Client: The target is the copper resistance protein CopC from Neokomagataea.

Target sequence: MRTKIAILAASFVALSAAPSVQAHAKLLTETPAINASGTAPAQITLNFSEKLVPAFSRVMLKMVSMPGMDMPTPQDVTVKSSVSADGKSLVAVPAEALDAGKYVVEYRAVSVDTHTVKGTYMFTVQ

Starting minibinder sequence: MSELEKEFIIKKEFIIKIAEFYRKGKMSKRLAKLLLRNMKKQFKSLVKENASKIDEKAEKYKKEVEKEYRELKKELS

Backbone model:
Amino acid sequence: MRTKIAILAASFVALSAAPSVQAHAKLLTETPAINASGTAPAQITLNFSEKLVPAFSRVMLKMVSMPGMDMPTPQDVTVKSSVSADGKSLVAVPAEALDAGKYVVEYRAVSVDTHTVKGTYMFTVQ
Amino acid sequence: MSELEKEFIIKKEFIIKIAEFYRKGKMSKRLAKLLLRNMKKQFKSLVKENASKIDEKAEKYKKEVEKEYRELKKELS
Repeated sequence: MRTKIAILAASFVALSAAPSVQAHAKLLTETPAINASGTAPAQITLNFSEKLVPAFSRVMLKMVSMPGMDMPTPQDVTVKSSVSADGKSLVAVPAEALDAGKYVVEYRAVSVDTHTVKGTYMFTVQ
Repeated sequence: MSELEKEFIIKKEFIIKIAEFYRKGKMSKRLAKLLLRNMKKQFKSLVKENASKIDEKAEKYKKEVEKEYRELKKELS
């Protein structure tokens, strides 16, 4: 029974027995945390509830102020954006150490179930 | 004043502010270079997107931005 049915069914793969979950990818935790103020991070990490599609998921970083100066527009800061090995985290590594100022993290996370989650939050480097 | 002229004035004033902070030691050379590079990208896009709208008055403001950019870029080089 196992061998004969498995051969014919294996071509369709997906078992519909999976529980019906209303979960989209959700941002669970981030470092630096939303509105945190502290020393310059070596990287920015966003942890999600579901696995992400690397090709469509990214993090961007912008500087909005420094001590004594507000930027007239958000200023792009070069980061290398990637998805972690377990597929559930977005990681952004700045090309150079972050200067003191306020930063906006902009992210787009596309889960393997094809839902898109977008968001922004801020942190401060002292 | 047109919106395009205002955009050029904002960019000019920002470059002047970057130079001021850099000269006063309030801003690292690294940060000044980053901000100037971003400003160049934004300025080039603004000019490209508005090429048909650049009349003689707007051209004057555009050239003022170019002058400030060149002066600060030389100073940071």

Consultant: The structures and the changes in binding are all computational predictions, and none is confirmed by measurement.

Client: What does the substitution L34I do in the binder's second helix?

Consultant: It is predicted to weaken binding. Leu34 only grazes the target's Asp76, and isoleucine brushes both that residue and the target's Glu96 without settling against either. These contacts hardly explain the loss, though a side chain branched close to the backbone may suit the helix less well. The starting design stays.

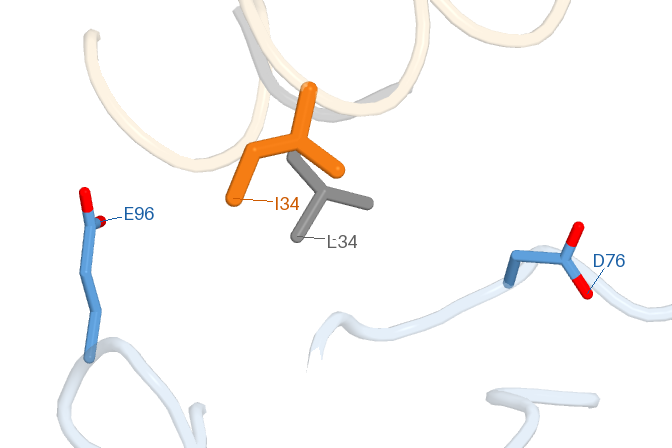
L34I beside target Asp76 and Glu96, with the old side chain in gray, the new one in orange and target residues in blue. Only one of the repeated predictions is pictured each time, with dashes for its possible hydrogen bonds; the text follows the consensus of the predictions, so the two can differ.

Client: And F21M/L34I, which adds a substitution in the first helix?

Consultant: This variant is inferior to the starting design by the score. The Phe21 ring lies against Met66, Gly68 and Met69 in a target loop, and methionine keeps only the latter two. The binder's Met27 also loses target Met69, while Ile34 makes little contact. A broad ring may cover this loop better, but L34I is unfavorable by itself, so the blame is uncertain.

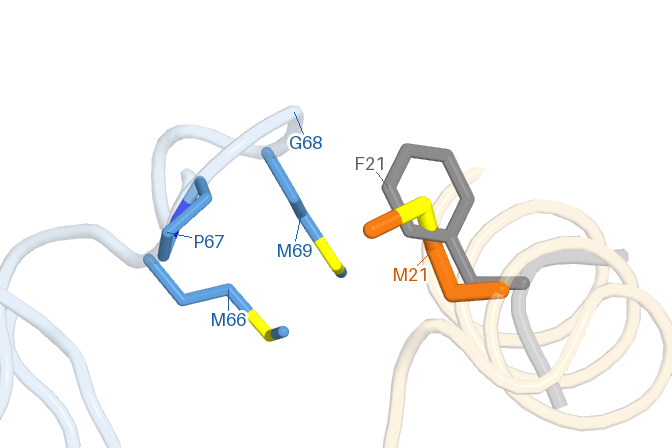
F21M next to the target's Met66, Pro67, Gly68 and Met69.

Client: How does L34M/K62L fare?

Consultant: Predicted affinity increases, making this the best design so far. Met34 rests against the target's Val77, a hydrophobic contact that leucine lacks. Position 62, in the binder's third helix, has no lasting target contact as lysine or leucine. The gain comes although binder Arg30 loses its salt bridge to target Glu96, and binder Gln42 its hydrogen bond to target Thr73. Methionine's longer reach is a plausible cause, but the substitutions are not separated. Both carry forward.

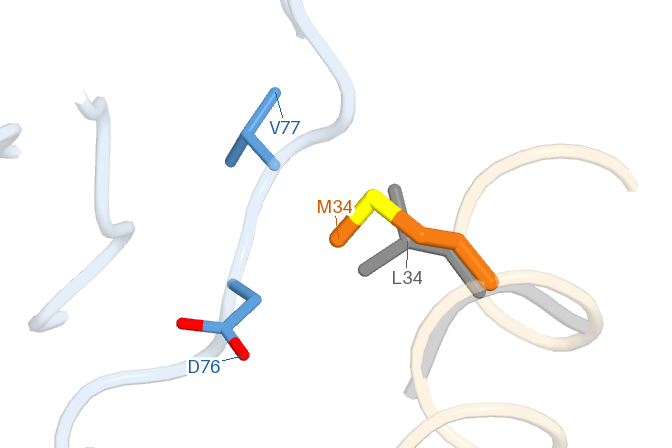
L34M with the target's Asp76 and Val77.

Client: On that background, what about L31A/N38H?

Consultant: It is strongly disfavored by the calculation. In the binder's second helix, Leu31 normally sits against target Met63 and Asp99, while Asn38 hydrogen bonds to target Gln75 and the backbone of Asp76. The variant has no reliably modelled position on the target. Alanine probably leaves a gap, and histidine may not reproduce the amide's bonding geometry.

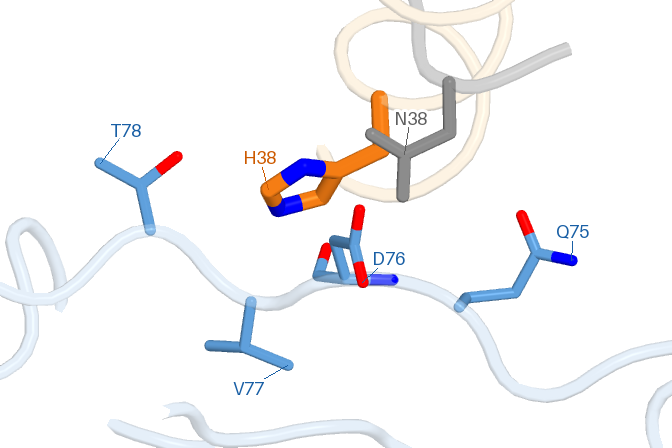
N38H near target Gln75, Asp76, Val77 and Thr78.

Client: What happens with M34V/N38E?

Consultant: Predicted affinity decreases sharply, and no trustworthy complex emerges. Valine may be too short to reach the target's Val77 as Met34 does. Glutamate cannot donate hydrogen bonds as the Asn38 side chain can, and it would bring negative charge near the target's Asp76. Either could be responsible.

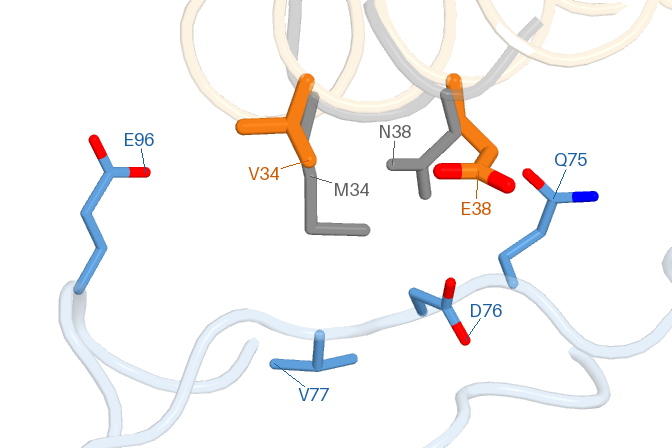
N38E and M34V laid onto the earlier design's pose, with target Gln75, Asp76, Val77 and Glu96.

Client: And K17R/Q42E?

Consultant: This variant is predicted to bind more tightly and becomes the best design so far. In the second helix, Gln42 only skims the target's Thr73, Pro74 and Gln75, whereas Glu42 forms a hydrogen bond to Thr73. In the first helix, Lys17 leans on target Met69, while Arg17 makes just glancing contact with target Met69 and Asp70 in this model. A carboxylate is a good hydrogen bond acceptor, which may explain the gain, but neither substitution is assessed alone. Both are kept.

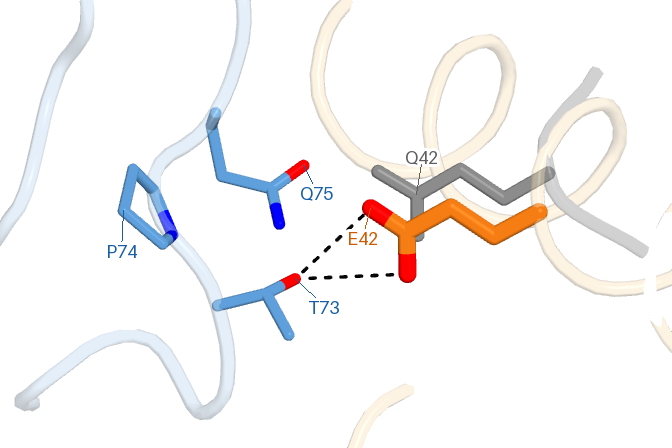
Q42E alongside the target's Thr73, Pro74 and Gln75.

Client: What does M39Q do?

Consultant: It is predicted to strengthen binding. Met39, in the second helix, has no consistent partner on the target, but glutamine hydrogen bonds to the target's Gln75. The binder's Glu42 also switches its bond from target Thr73 to Gln75, which binder Asn38 already engages. An amide of similar length to methionine seems to complete a polar cluster around that target residue. M39Q joins the earlier substitutions in the best design so far.

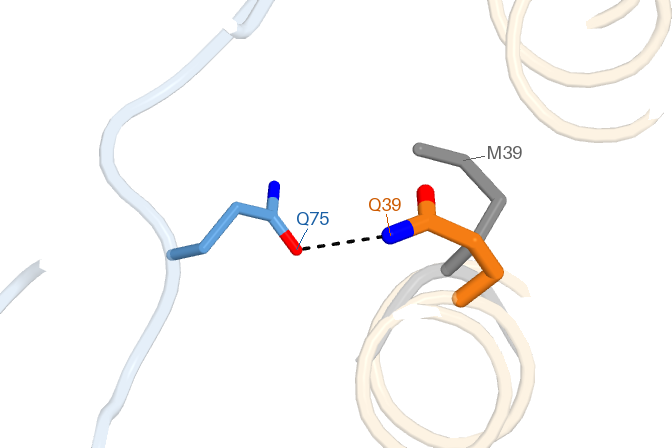
M39Q and the target's Gln75.

Client: How about L31V/L35M, both in the second helix?

Consultant: That variant is far inferior by the score. Val31 keeps the contact with target Asp99 but no longer reaches Met63. Leu35 lies against target Met71 and Gln75, and methionine retains only Met71. Despite some new contacts elsewhere, binder Phe21 loses target Met66, and binder Asn38 loses its hydrogen bond to Gln75. Both replacements are hydrophobic, which suggests that shape matters here as well.

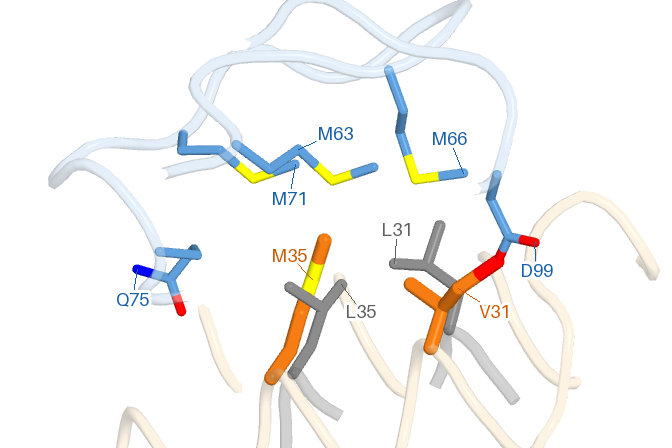
L35M and L31V among target Met63, Met66, Met71, Gln75 and Asp99.

Client: What is the outcome for M27V/R30M?

Consultant: It is predicted to bind more weakly. Met27, in the binder's loop, spans target Met66 and Met69, while valine reaches only Met66. Arg30, in the second helix, lies along target Glu96 and Ala97, bonds to the Ala97 backbone and forms a salt bridge with Asp99. Methionine preserves just the packing against Glu96, having no charged group to do the rest. Losses at either position could account for the result.

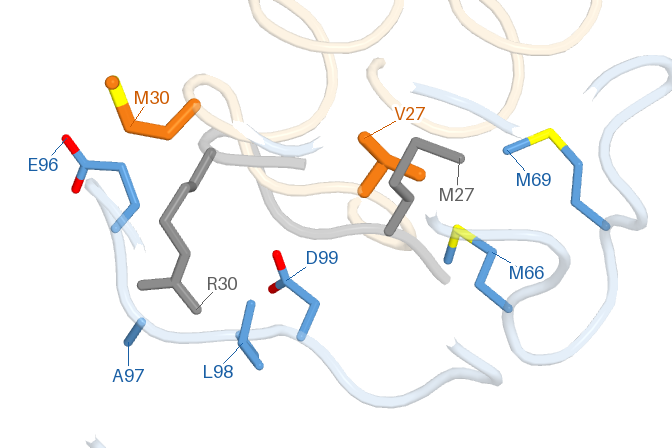
R30M and M27V with target Met66, Met69, Glu96, Ala97 and Asp99.

Client: And F14Q/E42S?

Consultant: The calculation strongly disfavors it, and its placement on the target is uncertain. Phe14, in the first helix, normally covers the target's Met69, Met71 and Pro72, a nonpolar patch that glutamine probably suits poorly. Serine may also be too short to replace the bond from binder Glu42 to target Gln75.

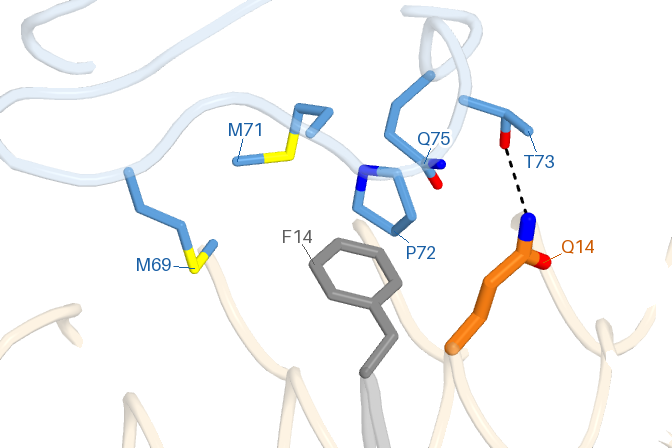
F14Q near target Met69, Met71, Pro72, Thr73 and Gln75.

Client: What about F14Y/N38H?

Consultant: Predicted affinity decreases greatly, with no dependable bound structure to inspect. Tyrosine keeps the ring but may push a hydroxyl into the target's nonpolar patch. However, histidine again replaces the binder's hydrogen bonding Asn38, as in L31A/N38H, so this variant cannot show whether tyrosine alone is tolerated.

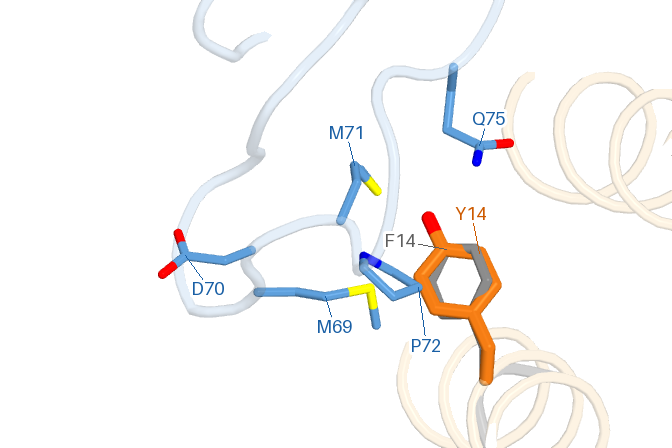
F14Y laid onto the earlier design's pose, with target Met69, Asp70, Met71, Pro72 and Gln75.

Client: How does L31R/M34Q compare?

Consultant: It is predicted to bind much more weakly than the best design so far. Arg31 stays against target Met63, forms a salt bridge with Asp99 and bonds to the Ala97 backbone. Yet the binder's Ser28 and Arg30 lose their own hydrogen bonds to Asp99 and Ala97 respectively, so the arginine may simply displace its neighbors. Gln34, meanwhile, only brushes the target's Val77, where methionine packs. New polar contacts need not add up to a net gain.

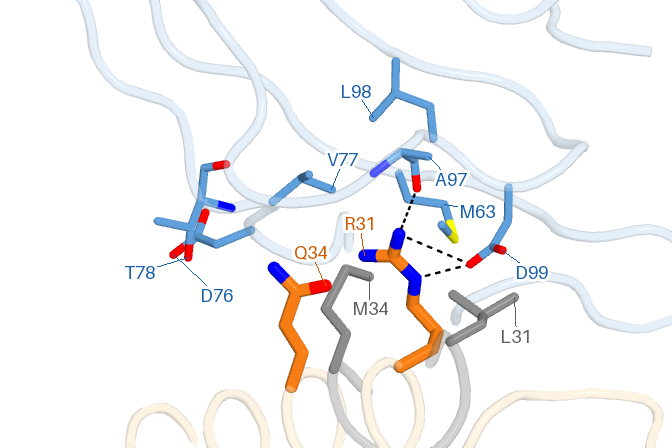
L31R and M34Q with target Met63, Asp76, Val77, Thr78, Ala97 and Asp99.

Client: What does R30F/L31P do?

Consultant: It is disfavored by the calculation. Phe30 rests on target Glu96 but gives up arginine's bonds to Ala97 and Asp99. Pro31 touches target Asp99 and misses Met63, and proline also lacks the backbone hydrogen that other residues can donate. A new hydrogen bond from binder Arg37 to target Thr78 apparently does not make up the difference.

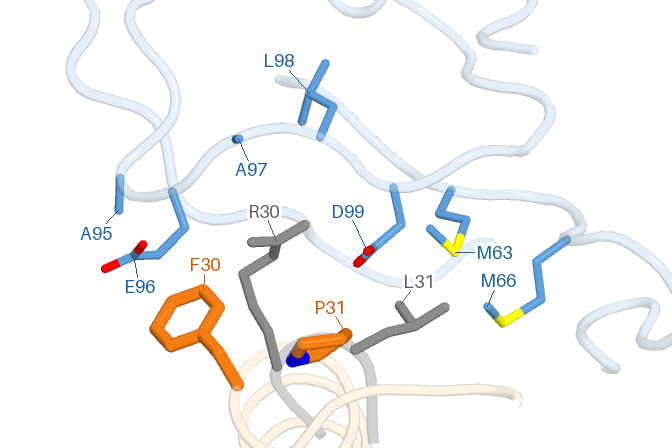
R30F and L31P near target Met63, Met66, Glu96, Ala97 and Asp99.

Client: And L35I on its own?

Consultant: Predicted affinity decreases. Isoleucine meets the same target residues as leucine, Met71 and Gln75, but the surroundings shift. The binder's Asn38 and Glu42 both lose their hydrogen bonds to Gln75, and its Ile10 leaves target Pro72. Moving the side chain's branch point seems enough to disturb the polar cluster nearby.

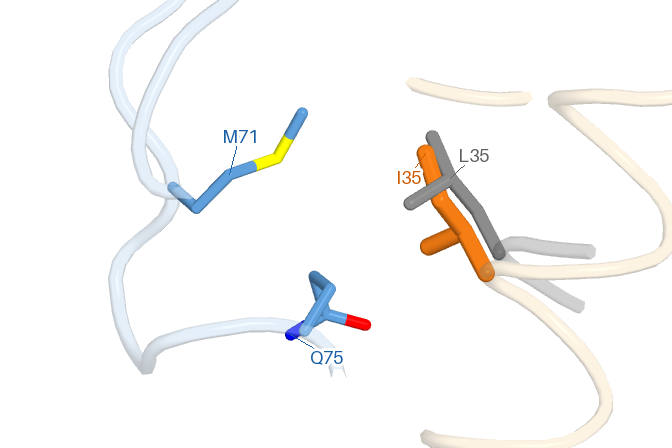
L35I beside the target's Met71 and Gln75.

Client: What about S28A, in the binder's loop?

Consultant: Predicted affinity is essentially unchanged, and Ser28 is retained. Alanine gives up serine's hydrogen bond to target Asp99, and binder Arg30 loses its hold on target Ala97, while binder Glu42 gains a bond to target Thr73. These changes may offset each other, or the serine's bond may contribute little.

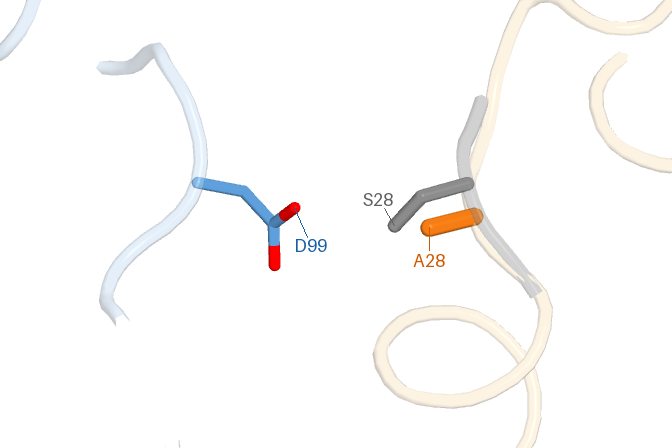
S28A and the target's Asp99.

Client: How does L31M fare?

Consultant: It is inferior by the score. Methionine contacts the target's Met63 and Asp99 just as leucine does, so the contacts offer no explanation. One possibility is that the more flexible side chain costs more to hold in place.

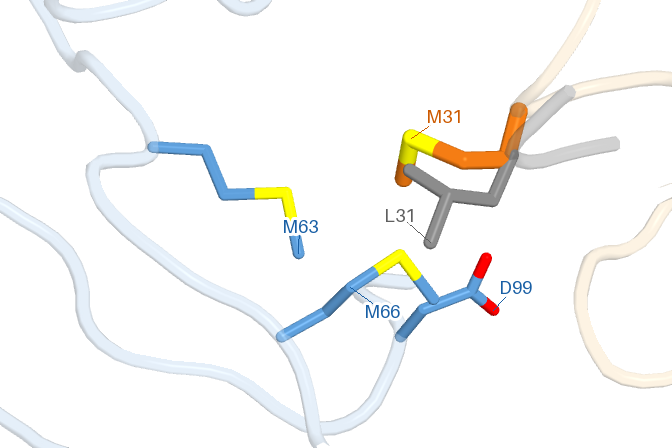
L31M with target Met63, Met66 and Asp99.

Client: And M34K/E42K?

Consultant: This pair is predicted to weaken binding greatly. Lys34 makes only slight contact with the target's Val77, a poor partner for a charged side chain. Lys42 bonds to target Thr73 and the Pro74 backbone in place of Gln75, and binder Asn38 loses its bond to Gln75 too. The likely cost is a hydrophobic contact and much of the polar cluster at once.

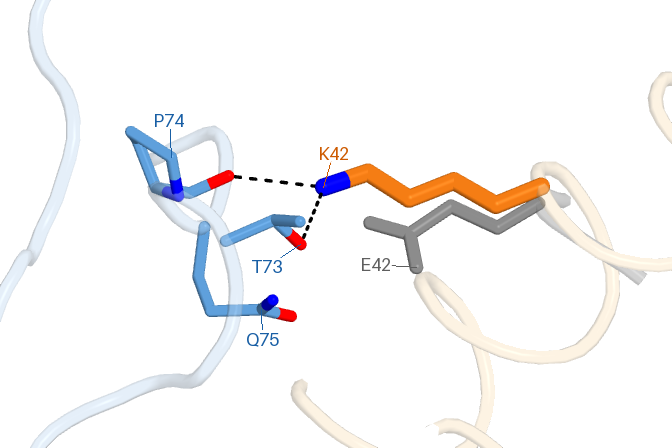
E42K beside target Thr73, Pro74 and Gln75.

Client: What happens with M27V/L35R?

Consultant: It is heavily disfavored by the calculation, which finds no convincing way to seat it on the target. Arginine would put a long, charged side chain where Leu35 fits against target Met71 and Gln75. That may be the larger problem, although valine could also reduce the coverage of target Met69, as it does in M27V/R30M.

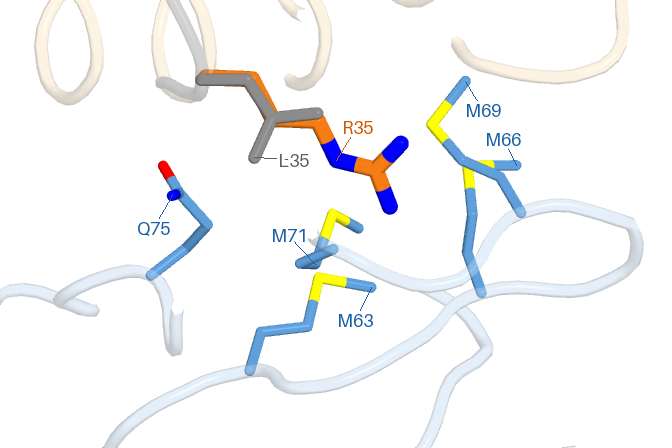
L35R laid onto the earlier design's pose, with target Met63, Met66, Met69, Met71 and Gln75.

Client: What does F21H/L31I give?

Consultant: The variant is predicted to bind more weakly. His21 keeps target Met69 and bonds to the backbone of Pro67, but lacks phenylalanine's packing against Met66 and Gly68. Ile31 keeps target Asp99 and loses Met63. The binder's Met27 and Leu35 also come away from target Met69 and Met71 respectively. Added hydrogen bonding appears to be a poor trade for this much nonpolar contact.

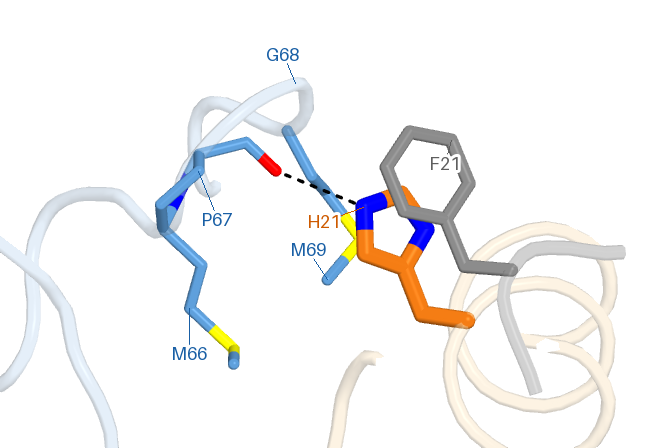
F21H next to target Met66, Pro67, Gly68 and Met69.

Client: Which design is best overall?

Consultant: The one carrying K17R/L34M/M39Q/Q42E/K62L. It is predicted to bind far more tightly than the starting design, and its interface is modelled with confidence.

Final sequence: MSELEKEFIIKKEFIIRIAEFYRKGKMSKRLAKMLLRNQKKEFKSLVKENASKIDEKAEKYLKEVEKEYRELKKELS

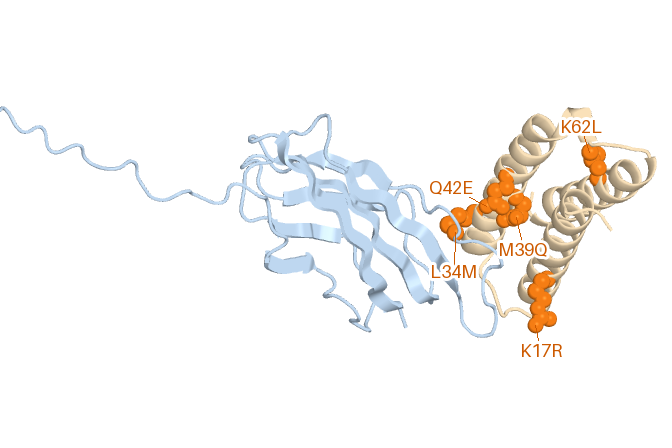
The whole final complex, with the target in pale blue, the binder in pale orange and the side chains that differ from the start as orange spheres.

Client: So what does this target want from a binder?

Consultant: The predictions favor nonpolar cover for the target's methionine-rich loop, from Met66 to Pro72. The binder supplies it through the rings of Phe14 and Phe21, supported by Ile10, Arg17 and Met27. Along the second helix, they favor Leu31 against target Met63, Leu35 against target Met71, and the long, unbranched Met34 reaching target Val77.

They also favor two polar regions. Binder Asn38, Gln39 and Glu42 surround target Gln75 with hydrogen bonds, while binder Arg30 and Arg37 pair with the target's acidic Asp99 and Glu96. The hydrogen bond from binder Ser28 appears dispensable.

The calculation argues against reshaping the binder's Leu31 or Leu35, where even conservative single substitutions lower predicted affinity, and against isoleucine at position 34. With less certainty, because those substitutions come in pairs, it also disfavors replacing Asn38 or Arg30 and putting polar or charged side chains at the hydrophobic positions. The predicted gains come in variants that give weakly engaged positions a partner while leaving the existing hydrophobic core of the interface in place.